Redesigning CDR contacts in a nanobody against glutaredoxin

Target, glutaredoxin (the sequence may be one domain of it): METIDKIKQQIAENTILLYMKGSPKLPSCGFSSQASQALMACGEKFAYVDILQNPDIRAELPKYAQWPTFPQLWVEGELIGGCDIILEMFQKGELQPLIKEAAARNEGDAE
Starting nanobody, numbered sequentially along the chain: QVQLVESGGGLVQPGRSLRLSCAASGYTISRGTMAWYRQAPGKQRELVASINLVDRTNYADSVKGRFTISRDNGKNTVYLQMNSLKPEDTAVYYCNVMYRDYWGQGTQVTVSS

Here is the predicted structure of the unmutated complex.
Amino acid sequence: METIDKIKQQIAENTILLYMKGSPKLPSCGFSSQASQALMACGEKFAYVDILQNPDIRAELPKYAQWPTFPQLWVEGELIGGCDIILEMFQKGELQPLIKEAAARNEGDAE
Amino acid sequence: QVQLVESGGGLVQPGRSLRLSCAASGYTISRGTMAWYRQAPGKQRELVASINLVDRTNYADSVKGRFTISRDNGKNTVYLQMNSLKPEDTAVYYCNVMYRDYWGQGTQVTVSS
């Protein structure tokens, strides 16, 4: 499977997906730590990909996304943004509703 | 089904302005990243501008300061304001839902004296 096909599959199969350095339990940089903490505070399950353990994805995702940095939050196939956008939306109370609505749409959704 | 319909293309003189519109149906543009691409004859399609769900924009270097992407969520329509047009801007311009492979049919922009 080509790396781009793997990325598309991950984004399609995971309603809420965080590409990050490390894992939510053991983040490897401050930006990934802050982003994952904000996302965890939203109270819905999410998938992650540790790009330090996936160098093919680390190399290709910025080109596909037209977004050069990590972390990257993807929701329902859309790139929400990186750490600064995630934190801004969280602080404004905008992130949690977006996450909750996405999770609710995913339940029983057979599109 | 998703439809994207571009309009506003045409023939204009260098230095003039043109505004492209992209009316969407079957997709709510406020929930994703909308983009304009262009393709000149013999060249690969290139990203011109994008706008994400929080209205953060991105532009190709060749159009920065001259082009502005915007949207009206109430009309479900995306715009590309193109100022100070140059012959190098001549291309077919496409509206796109960036990560979902939904494309319009394109609208021709020709910049010539």
């Amino acid at each position: 499977m080509e790396t781009i096909d793997k990325i598309k599959q991950q984004i399609a199969e995971n309603t809420i997906l965080l590409y990050m350095k490390g894992s939510p339990k053991l983040p490897s940089c401050g930006f990934s730590s802050q982003a994952s903490q904000a996302l965890m505070a939203c109270g819905e399950k999410f998938a992650y990909v540790d790009i330090l353990q996936n160098p093919d994805i680390r190399a290709e995702l910025p080109k596909y996304a037209q977004w050069p940095t990590f972390p990257q939050l993807w929701v329902e196939g859309e790139l929400i943004g990186g750490c600064d956008i995630i934190l801004e939306m969280f602080q404004k109370g905008e992130l949690q509703p977006l996450i909750k609505e996405a999770a609710a749409r995913n339940e029983g959704d057979a599109e | 089904q998703v439809q994207l319909v571009e309009s506003g293309g045409g023939l204009v003189q260098p230095g003039r302005s043109l505004r492209l519109s992209c009316a969407a149906s079957g997709y709510t543009i406020s929930r994703g990243t909308m983009a304009w691409y262009r393709q000149a004859p013999g060249k690969q399609r290139e990203l011109v501008a994008s706008i994400n769900l929080v209205d953060r924009t991105n532009y190709a270097d060749s159009v920065k300061g001259r082009f502005t992407i915007s949207r009206d969520n109430g009309k479900n329509t995306v715009y590309l304001q193109m100022n100070s047009l140059k012959p190098e801007d001549t291309a077919v311009y496409y509206c796109n839902v960036m990560y979902r492979d939904y494309w319009g049919q394109g609208t021709q922009v020709t910049v010539s004296s």

Structures and effects on binding alike are computational calls, based on how a structure prediction model scored the interface; none of them is a measurement.

The first step makes the replacement p.Tyr99Asp in CDR3 of the starting design. Tyr99 lies against target residues Ala65, Trp74 and Leu79, and its side chain hydrogen-bonds to the backbone of Ala65. Computed binding goes down by a large margin, and the starting design remains the running best. The model no longer places the variant with confidence, so no new contacts can be read for Asp99. A likely reason is that a small, charged side chain cannot replace an aromatic ring against a largely nonpolar surface.

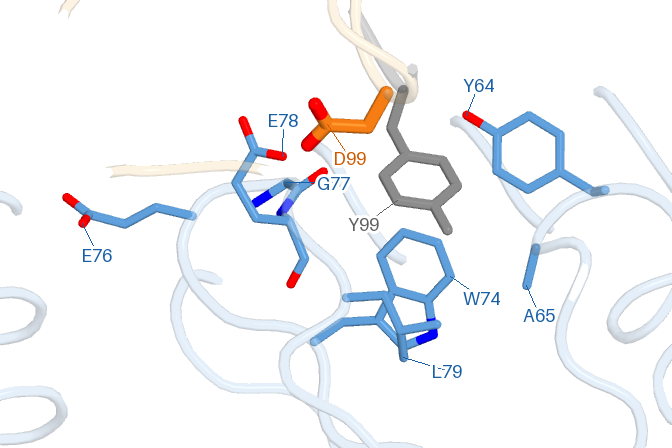
Close-up of p.Tyr99Asp laid onto the earlier design's pose, with the old side chain in gray, the new one in orange and target residues, among them Tyr64, Ala65, Trp74 and Leu79, in blue. Dashes in these pictures mark polar contacts in a single prediction; the description keeps to bonds found in a majority of the models.

Next comes p.Arg100His, one position along in CDR3. Arg100 forms a salt bridge with the target's Glu78 and a side-chain hydrogen bond to the backbone of Glu76. With histidine in its place, computed binding goes up, and the variant becomes the running best. His100 keeps a hydrogen bond to Glu78 but loses the contact with Glu76. On paper that is fewer interactions, so the listed contacts do not explain the gain; they show only that a smaller polar side chain can still serve Glu78.

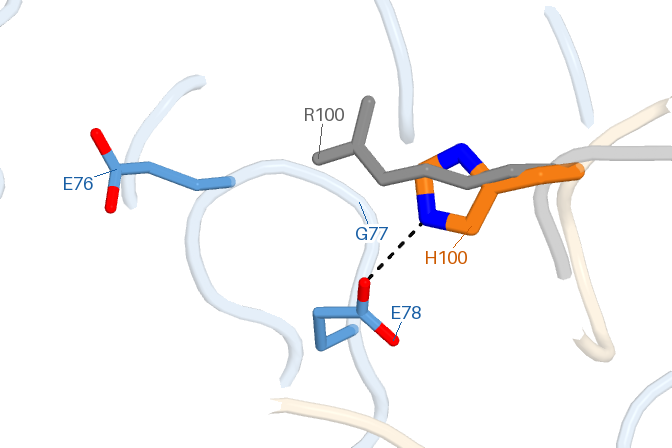
Close-up of p.Arg100His with target residues Glu76, Gly77 and Glu78.

The third step pairs two replacements, p.Arg56Phe/Tyr99Ile. In the running best, Arg56 of CDR2 rests on the target's Trp67, while Tyr99 contacts Tyr64, Ala65, Trp74 and Leu79 and hydrogen-bonds to the backbone of Ala65. Together the changes send computed binding sharply down, and the running best stays as it was. Neither new side chain has a contact that can be trusted, because the predicted pose is not confident. Ile99 is nonpolar but lacks an aromatic ring, which may contribute; the pair does not show how much of the loss belongs to either position.

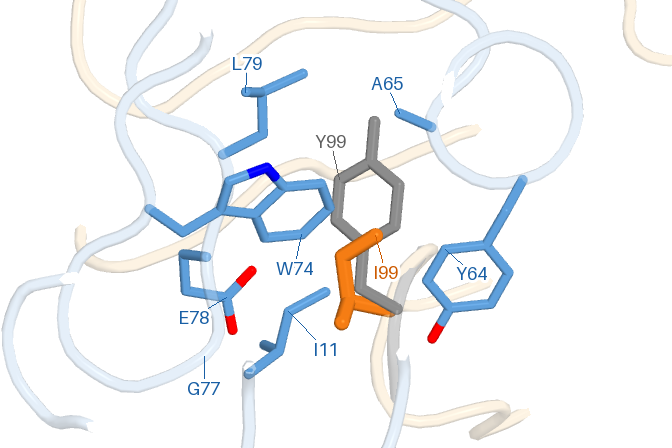
Close-up of p.Tyr99Ile, with target residues including Tyr64, Ala65, Trp74 and Leu79.

Step four is another pair, p.Leu53Tyr/His100Arg. Leu53 in CDR2 sits against the target's Ile80, and His100 hydrogen-bonds to Glu78. Here computed binding goes down, though less drastically than in the step before, and the pair is not carried forward. Tyr53 still contacts Ile80, and Arg100 regains both the salt bridge with Glu78 and the hydrogen bond to the backbone of Glu76. The restored arginine contacts therefore do not secure a better prediction, in keeping with the second step, but the share of the loss due to Tyr53 cannot be separated.

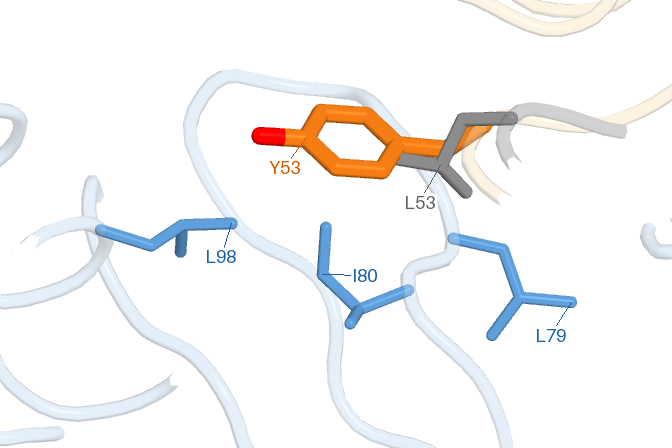
Close-up of p.Leu53Tyr with target residues Leu79, Ile80 and Leu98.

The fifth step returns to CDR3 alone with p.Tyr99Phe, which removes only the hydroxyl group from a tyrosine that touches Tyr64, Ala65, Trp74 and Leu79 and hydrogen-bonds to the backbone of Ala65. Computed binding holds level, and the running best is unchanged. Phe99 keeps all four packing contacts and loses the hydrogen bond. Elsewhere, the backbone of Thr33 gains a hydrogen bond to Glu78, Asn52 gains one to the backbone of Ile80, and Leu53 now touches Glu78, while Met98 gives up its contact with Gln66. The result suggests that the aromatic ring matters more here than the hydroxyl.

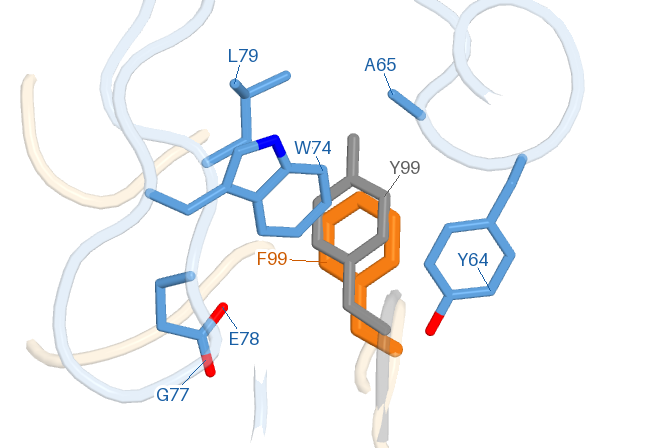
Close-up of p.Tyr99Phe, with target residues including Tyr64, Ala65, Trp74 and Leu79.

At the same position, p.Tyr99Leu replaces the ring with a branched aliphatic chain. The tyrosine contacts at stake are those with Tyr64, Ala65, Trp74 and Leu79, plus the hydrogen bond to the Ala65 backbone. This time computed binding falls a long way, and the variant is set aside. The model offers no dependable placement for Leu99. Since phenylalanine was tolerated and leucine is also nonpolar, the missing aromatic ring is the likelier cause than any loss of greasiness.

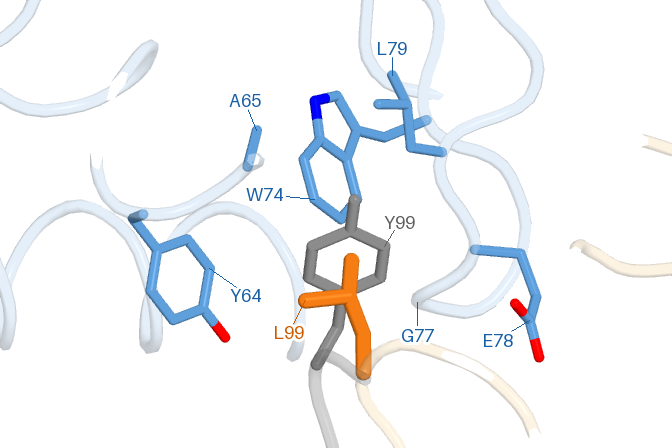
Close-up of p.Tyr99Leu, with target residues including Tyr64, Ala65, Trp74 and Leu79.

The seventh step moves to CDR1 with p.Tyr27His/Arg31Asp. Tyr27 hydrogen-bonds to the target's Glu78. Arg31 forms a salt bridge with Glu76, although it also lies near the like-charged Arg105 of the target. The double change takes computed binding down by a large margin, leaving the running best in place. No reliable contacts emerge for His27 or Asp31. Asp31 would put a negative charge where the arginine had faced Glu76, a plausible source of repulsion, but the loss of Tyr27 could matter as well.

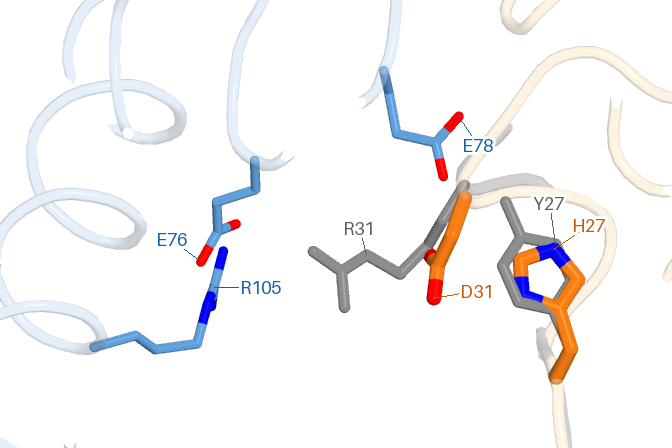
Close-up of p.Tyr27His/Arg31Asp laid onto the earlier design's pose, with target residues Glu76, Glu78 and Arg105.

Step eight tries p.Arg31Phe/Asn52His, spanning CDR1 and CDR2. Arg31 has the same mixed surroundings, bonded to Glu76 and close to Arg105, while Asn52 makes only slight contact with the target's Trp67 and Ile85. Computed binding goes up, and both replacements are carried forward in a new running best. Phe31 has little contact, just grazing Glu78. His52 does more: it lies against Trp67 and hydrogen-bonds to the backbone of Leu79 and Ile80. The added contacts at position 52 are the more visible explanation, yet the two changes were made together and neither can claim the gain.

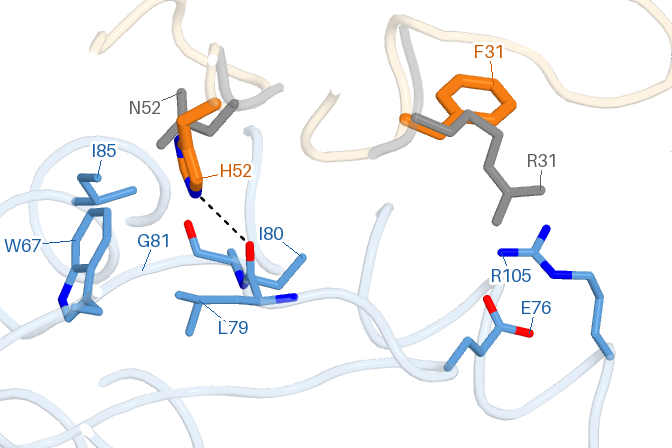
Close-up of p.Arg31Phe/Asn52His, with target residues including Trp67, Glu76, Leu79, Ile80 and Arg105.

In this new background, p.Tyr99Met tests a long, flexible, nonpolar side chain in CDR3. Tyr99 still covers Tyr64, Ala65, Trp74 and Leu79 and keeps its hydrogen bond to the Ala65 backbone. Computed binding drops steeply, so the running best does not move. With the predicted pose uncertain, Met99 has no contacts worth interpreting. Size and nonpolar character alone seem not to make up for the flat aromatic ring.

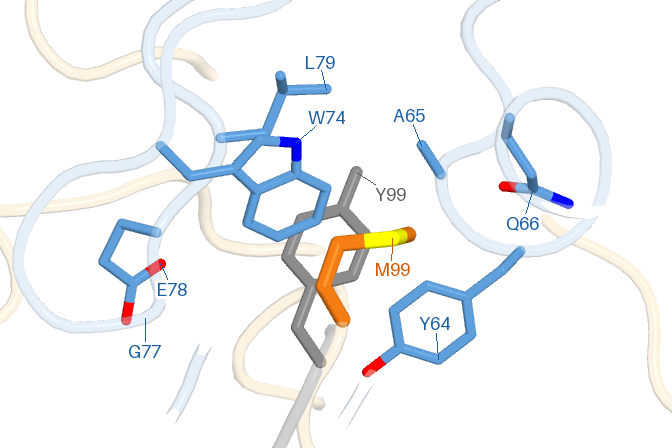
Close-up of p.Tyr99Met, with target residues including Tyr64, Ala65, Trp74 and Leu79.

The tenth step is p.Gly32Asn in CDR1. Gly32 has no side chain and makes only a marginal contact with the target's Glu78. The replacement costs a great deal of computed binding and is dropped. The model does not settle on a trustworthy arrangement for Asn32, so the cause cannot be read from contacts; a reasonable inference is that a side chain of any size is hard to fit where glycine sits.

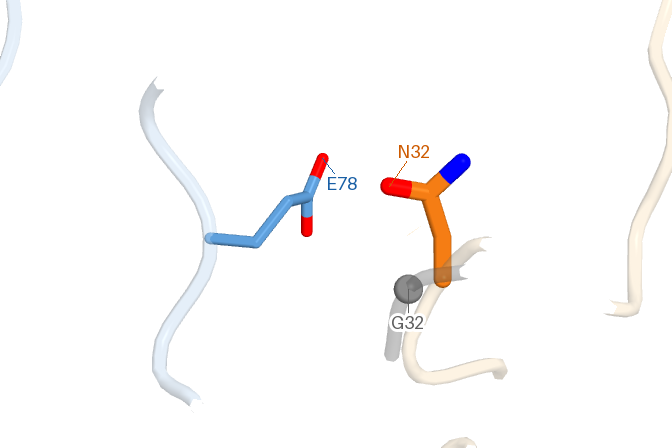
Close-up of p.Gly32Asn with target residue Glu78.

Step eleven repeats p.Tyr99Leu, now in the background that carries Phe31, His52 and His100. The tyrosine's contacts are as before: Tyr64, Ala65, Trp74 and Leu79, with a hydrogen bond to the backbone of Ala65. Once more computed binding goes far down, and the running best stands. Leu99 again lacks a confident placement. The changes made since the earlier attempt do not relieve the apparent need for an aromatic ring.

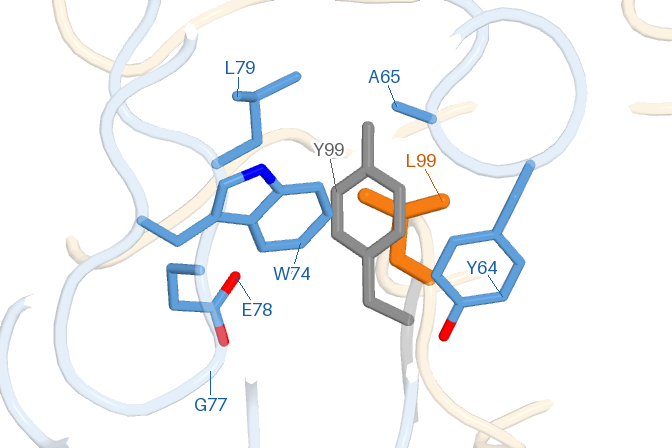
Close-up of p.Tyr99Leu in the updated background, with target residues including Tyr64, Ala65, Trp74 and Leu79.

The twelfth step, p.Gly32Lys, puts a long, positively charged side chain at the CDR1 glycine, which in the running best only grazes Glu78. Computed binding goes down, by a clear but not extreme amount, and the glycine is retained. Lys32 does lie against Glu78, a partner of opposite charge. At the same time, His52 loses its hydrogen bonds to the backbone of Leu79 and Ile80. The new contact thus appears to come at the expense of others nearby.

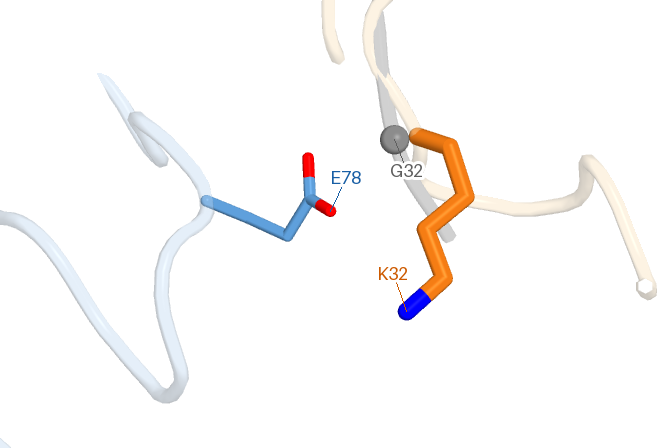
Close-up of p.Gly32Lys with target residue Glu78.

Step thirteen, p.His100Leu, removes the polar group from a CDR3 residue that hydrogen-bonds to the target's Glu78. The effect is a large fall in computed binding, and His100 stays. Leu100 has no contacts that can be relied on. A nonpolar side chain cannot hydrogen-bond to the charged Glu78, which probably accounts for at least part of the loss.

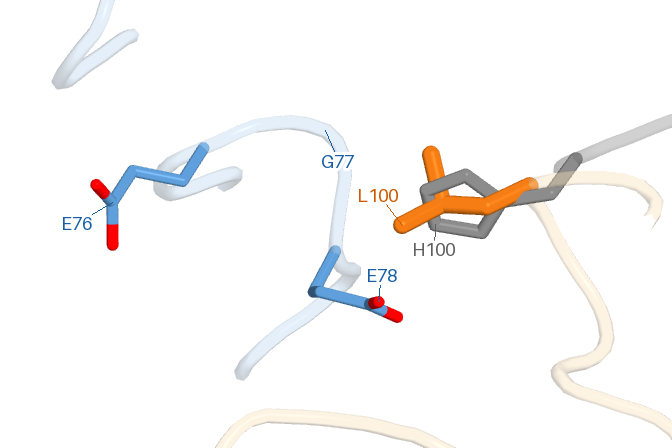
Close-up of p.His100Leu with target residues Glu76, Gly77 and Glu78.

The fourteenth step is p.His52Phe in CDR2. His52 lies against Trp67 and hydrogen-bonds to the backbone of Leu79 and Ile80, all on the target. Computed binding goes up, making this the running best. Phe52 gives up those hydrogen bonds but rests on Gln66, Trp67 and Leu79, and Asn58 of the nanobody gains a hydrogen bond to the backbone of Gln66. The broader nonpolar contact, including an aromatic neighbor in Trp67, is the likely benefit.

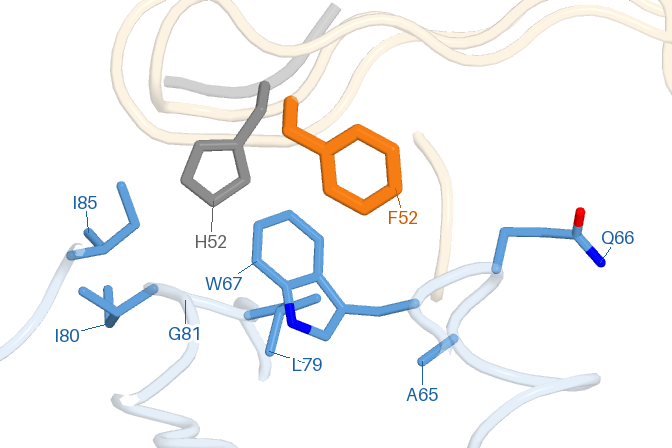
Close-up of p.His52Phe, with target residues including Gln66, Trp67, Leu79 and Ile80.

Beside it in CDR2, p.Leu53Asn exchanges a nonpolar side chain for a polar one. In the running best, Leu53 makes only light contact with the target's Leu79 and Ile80. Computed binding is essentially unchanged, and leucine is kept. Asn53 touches the same two residues just as lightly. With so little contact on either side of the exchange, there was probably not much for leucine's nonpolar character to contribute.

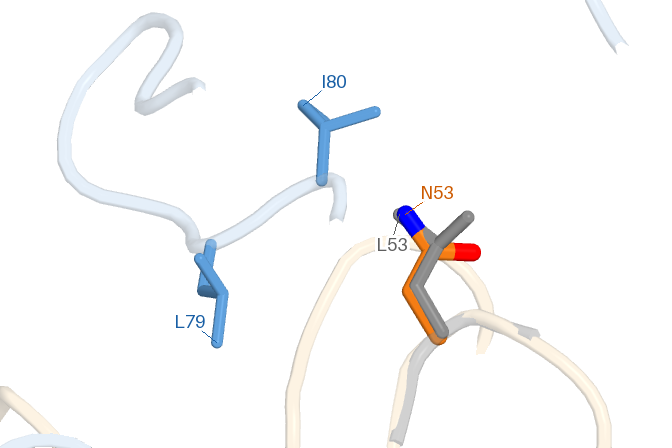
Close-up of p.Leu53Asn with target residues Leu79 and Ile80.

Step sixteen combines p.Phe52Trp/Tyr99His. Phe52 covers Gln66, Trp67 and Leu79, while Tyr99 contacts Tyr64, Ala65, Trp74 and Leu79 and hydrogen-bonds to the Ala65 backbone. The pair brings computed binding far down and is not adopted. Neither Trp52 nor His99 is placed with confidence. Histidine is aromatic but smaller and more polar than tyrosine, which may suit this nonpolar patch poorly; the bulkier Trp52 could equally be at fault.

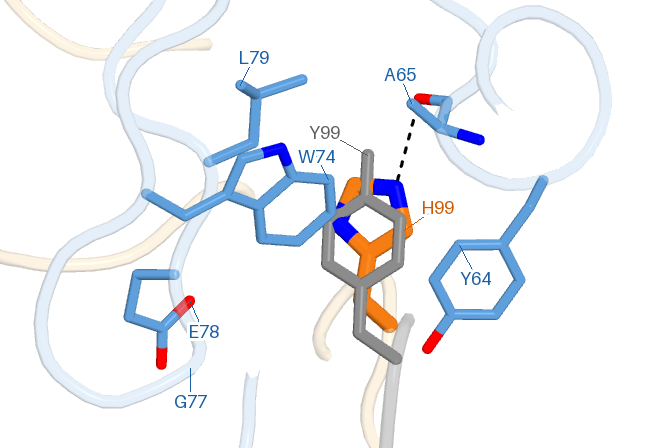
Close-up of p.Tyr99His, with target residues including Tyr64, Ala65, Trp74 and Leu79.

Step seventeen is p.Leu53Arg, at the CDR2 position that has only light contact with Leu79 and Ile80. Computed binding goes up by a large margin, and the variant becomes the running best. Arg53 now lies firmly against Ile80, and the neighboring Val54 gains contact with Trp67. The longer side chain may reach the target better than leucine does, although these modest contact gains do not fully explain so large an effect.

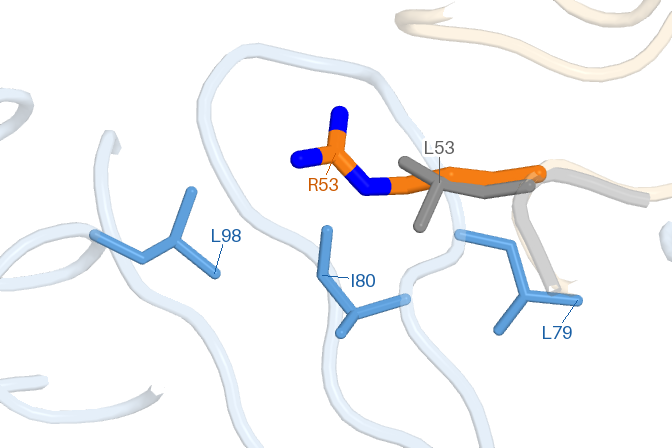
Close-up of p.Leu53Arg with target residues Leu79, Ile80 and Leu98.

This last variant is the best design overall. It differs from the start by p.Arg31Phe/Asn52Phe/Leu53Arg/Arg100His, its computed binding is far above the starting design's, and its predicted interface is confident.

Final nanobody: QVQLVESGGGLVQPGRSLRLSCAASGYTISFGTMAWYRQAPGKQRELVASIFRVDRTNYADSVKGRFTISRDNGKNTVYLQMNSLKPEDTAVYYCNVMYHDYWGQGTQVTVSS

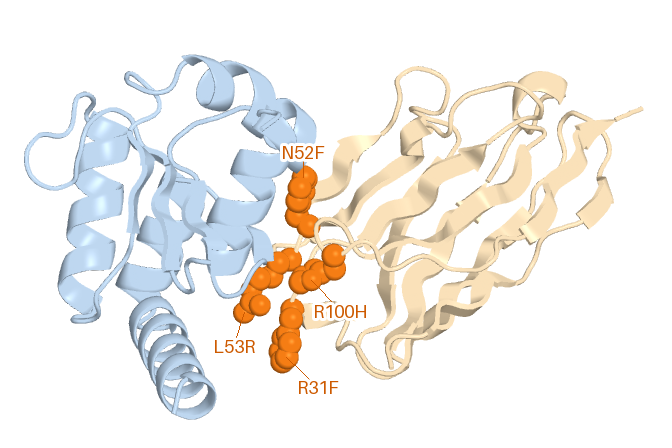
The whole final complex, with the target in pale blue, the binder in pale orange and the side chains that differ from the start as orange spheres.

Taken together, the predictions favor a binder that puts an aromatic ring at position 99, against the target's Tyr64, Ala65, Trp74 and Leu79. Tyrosine and phenylalanine score alike there; aspartate, leucine and methionine each fail alone, while isoleucine and histidine fail only in pairs. Position 100 calls for a polar side chain able to hydrogen-bond to Glu78. Histidine is preferred to arginine, and leucine is to be avoided.

In CDR2, position 52 favors phenylalanine over histidine, against Gln66, Trp67 and Leu79; tryptophan remains unresolved because it was tried only alongside a change at 99. Position 53 favors a long, positively charged arginine near Ile80, with leucine and asparagine about equal behind it and tyrosine untested on its own. Arg56, which contacts Trp67 and forms a salt bridge with Asp84, is best left alone, though its only replacement was part of a pair.

In CDR1, the predictions favor keeping glycine at position 32, since both asparagine and lysine lower computed binding. Phenylalanine at 31 is compatible with the best design, but its own contribution is unknown, and the evidence against aspartate there is shared with the change at Tyr27.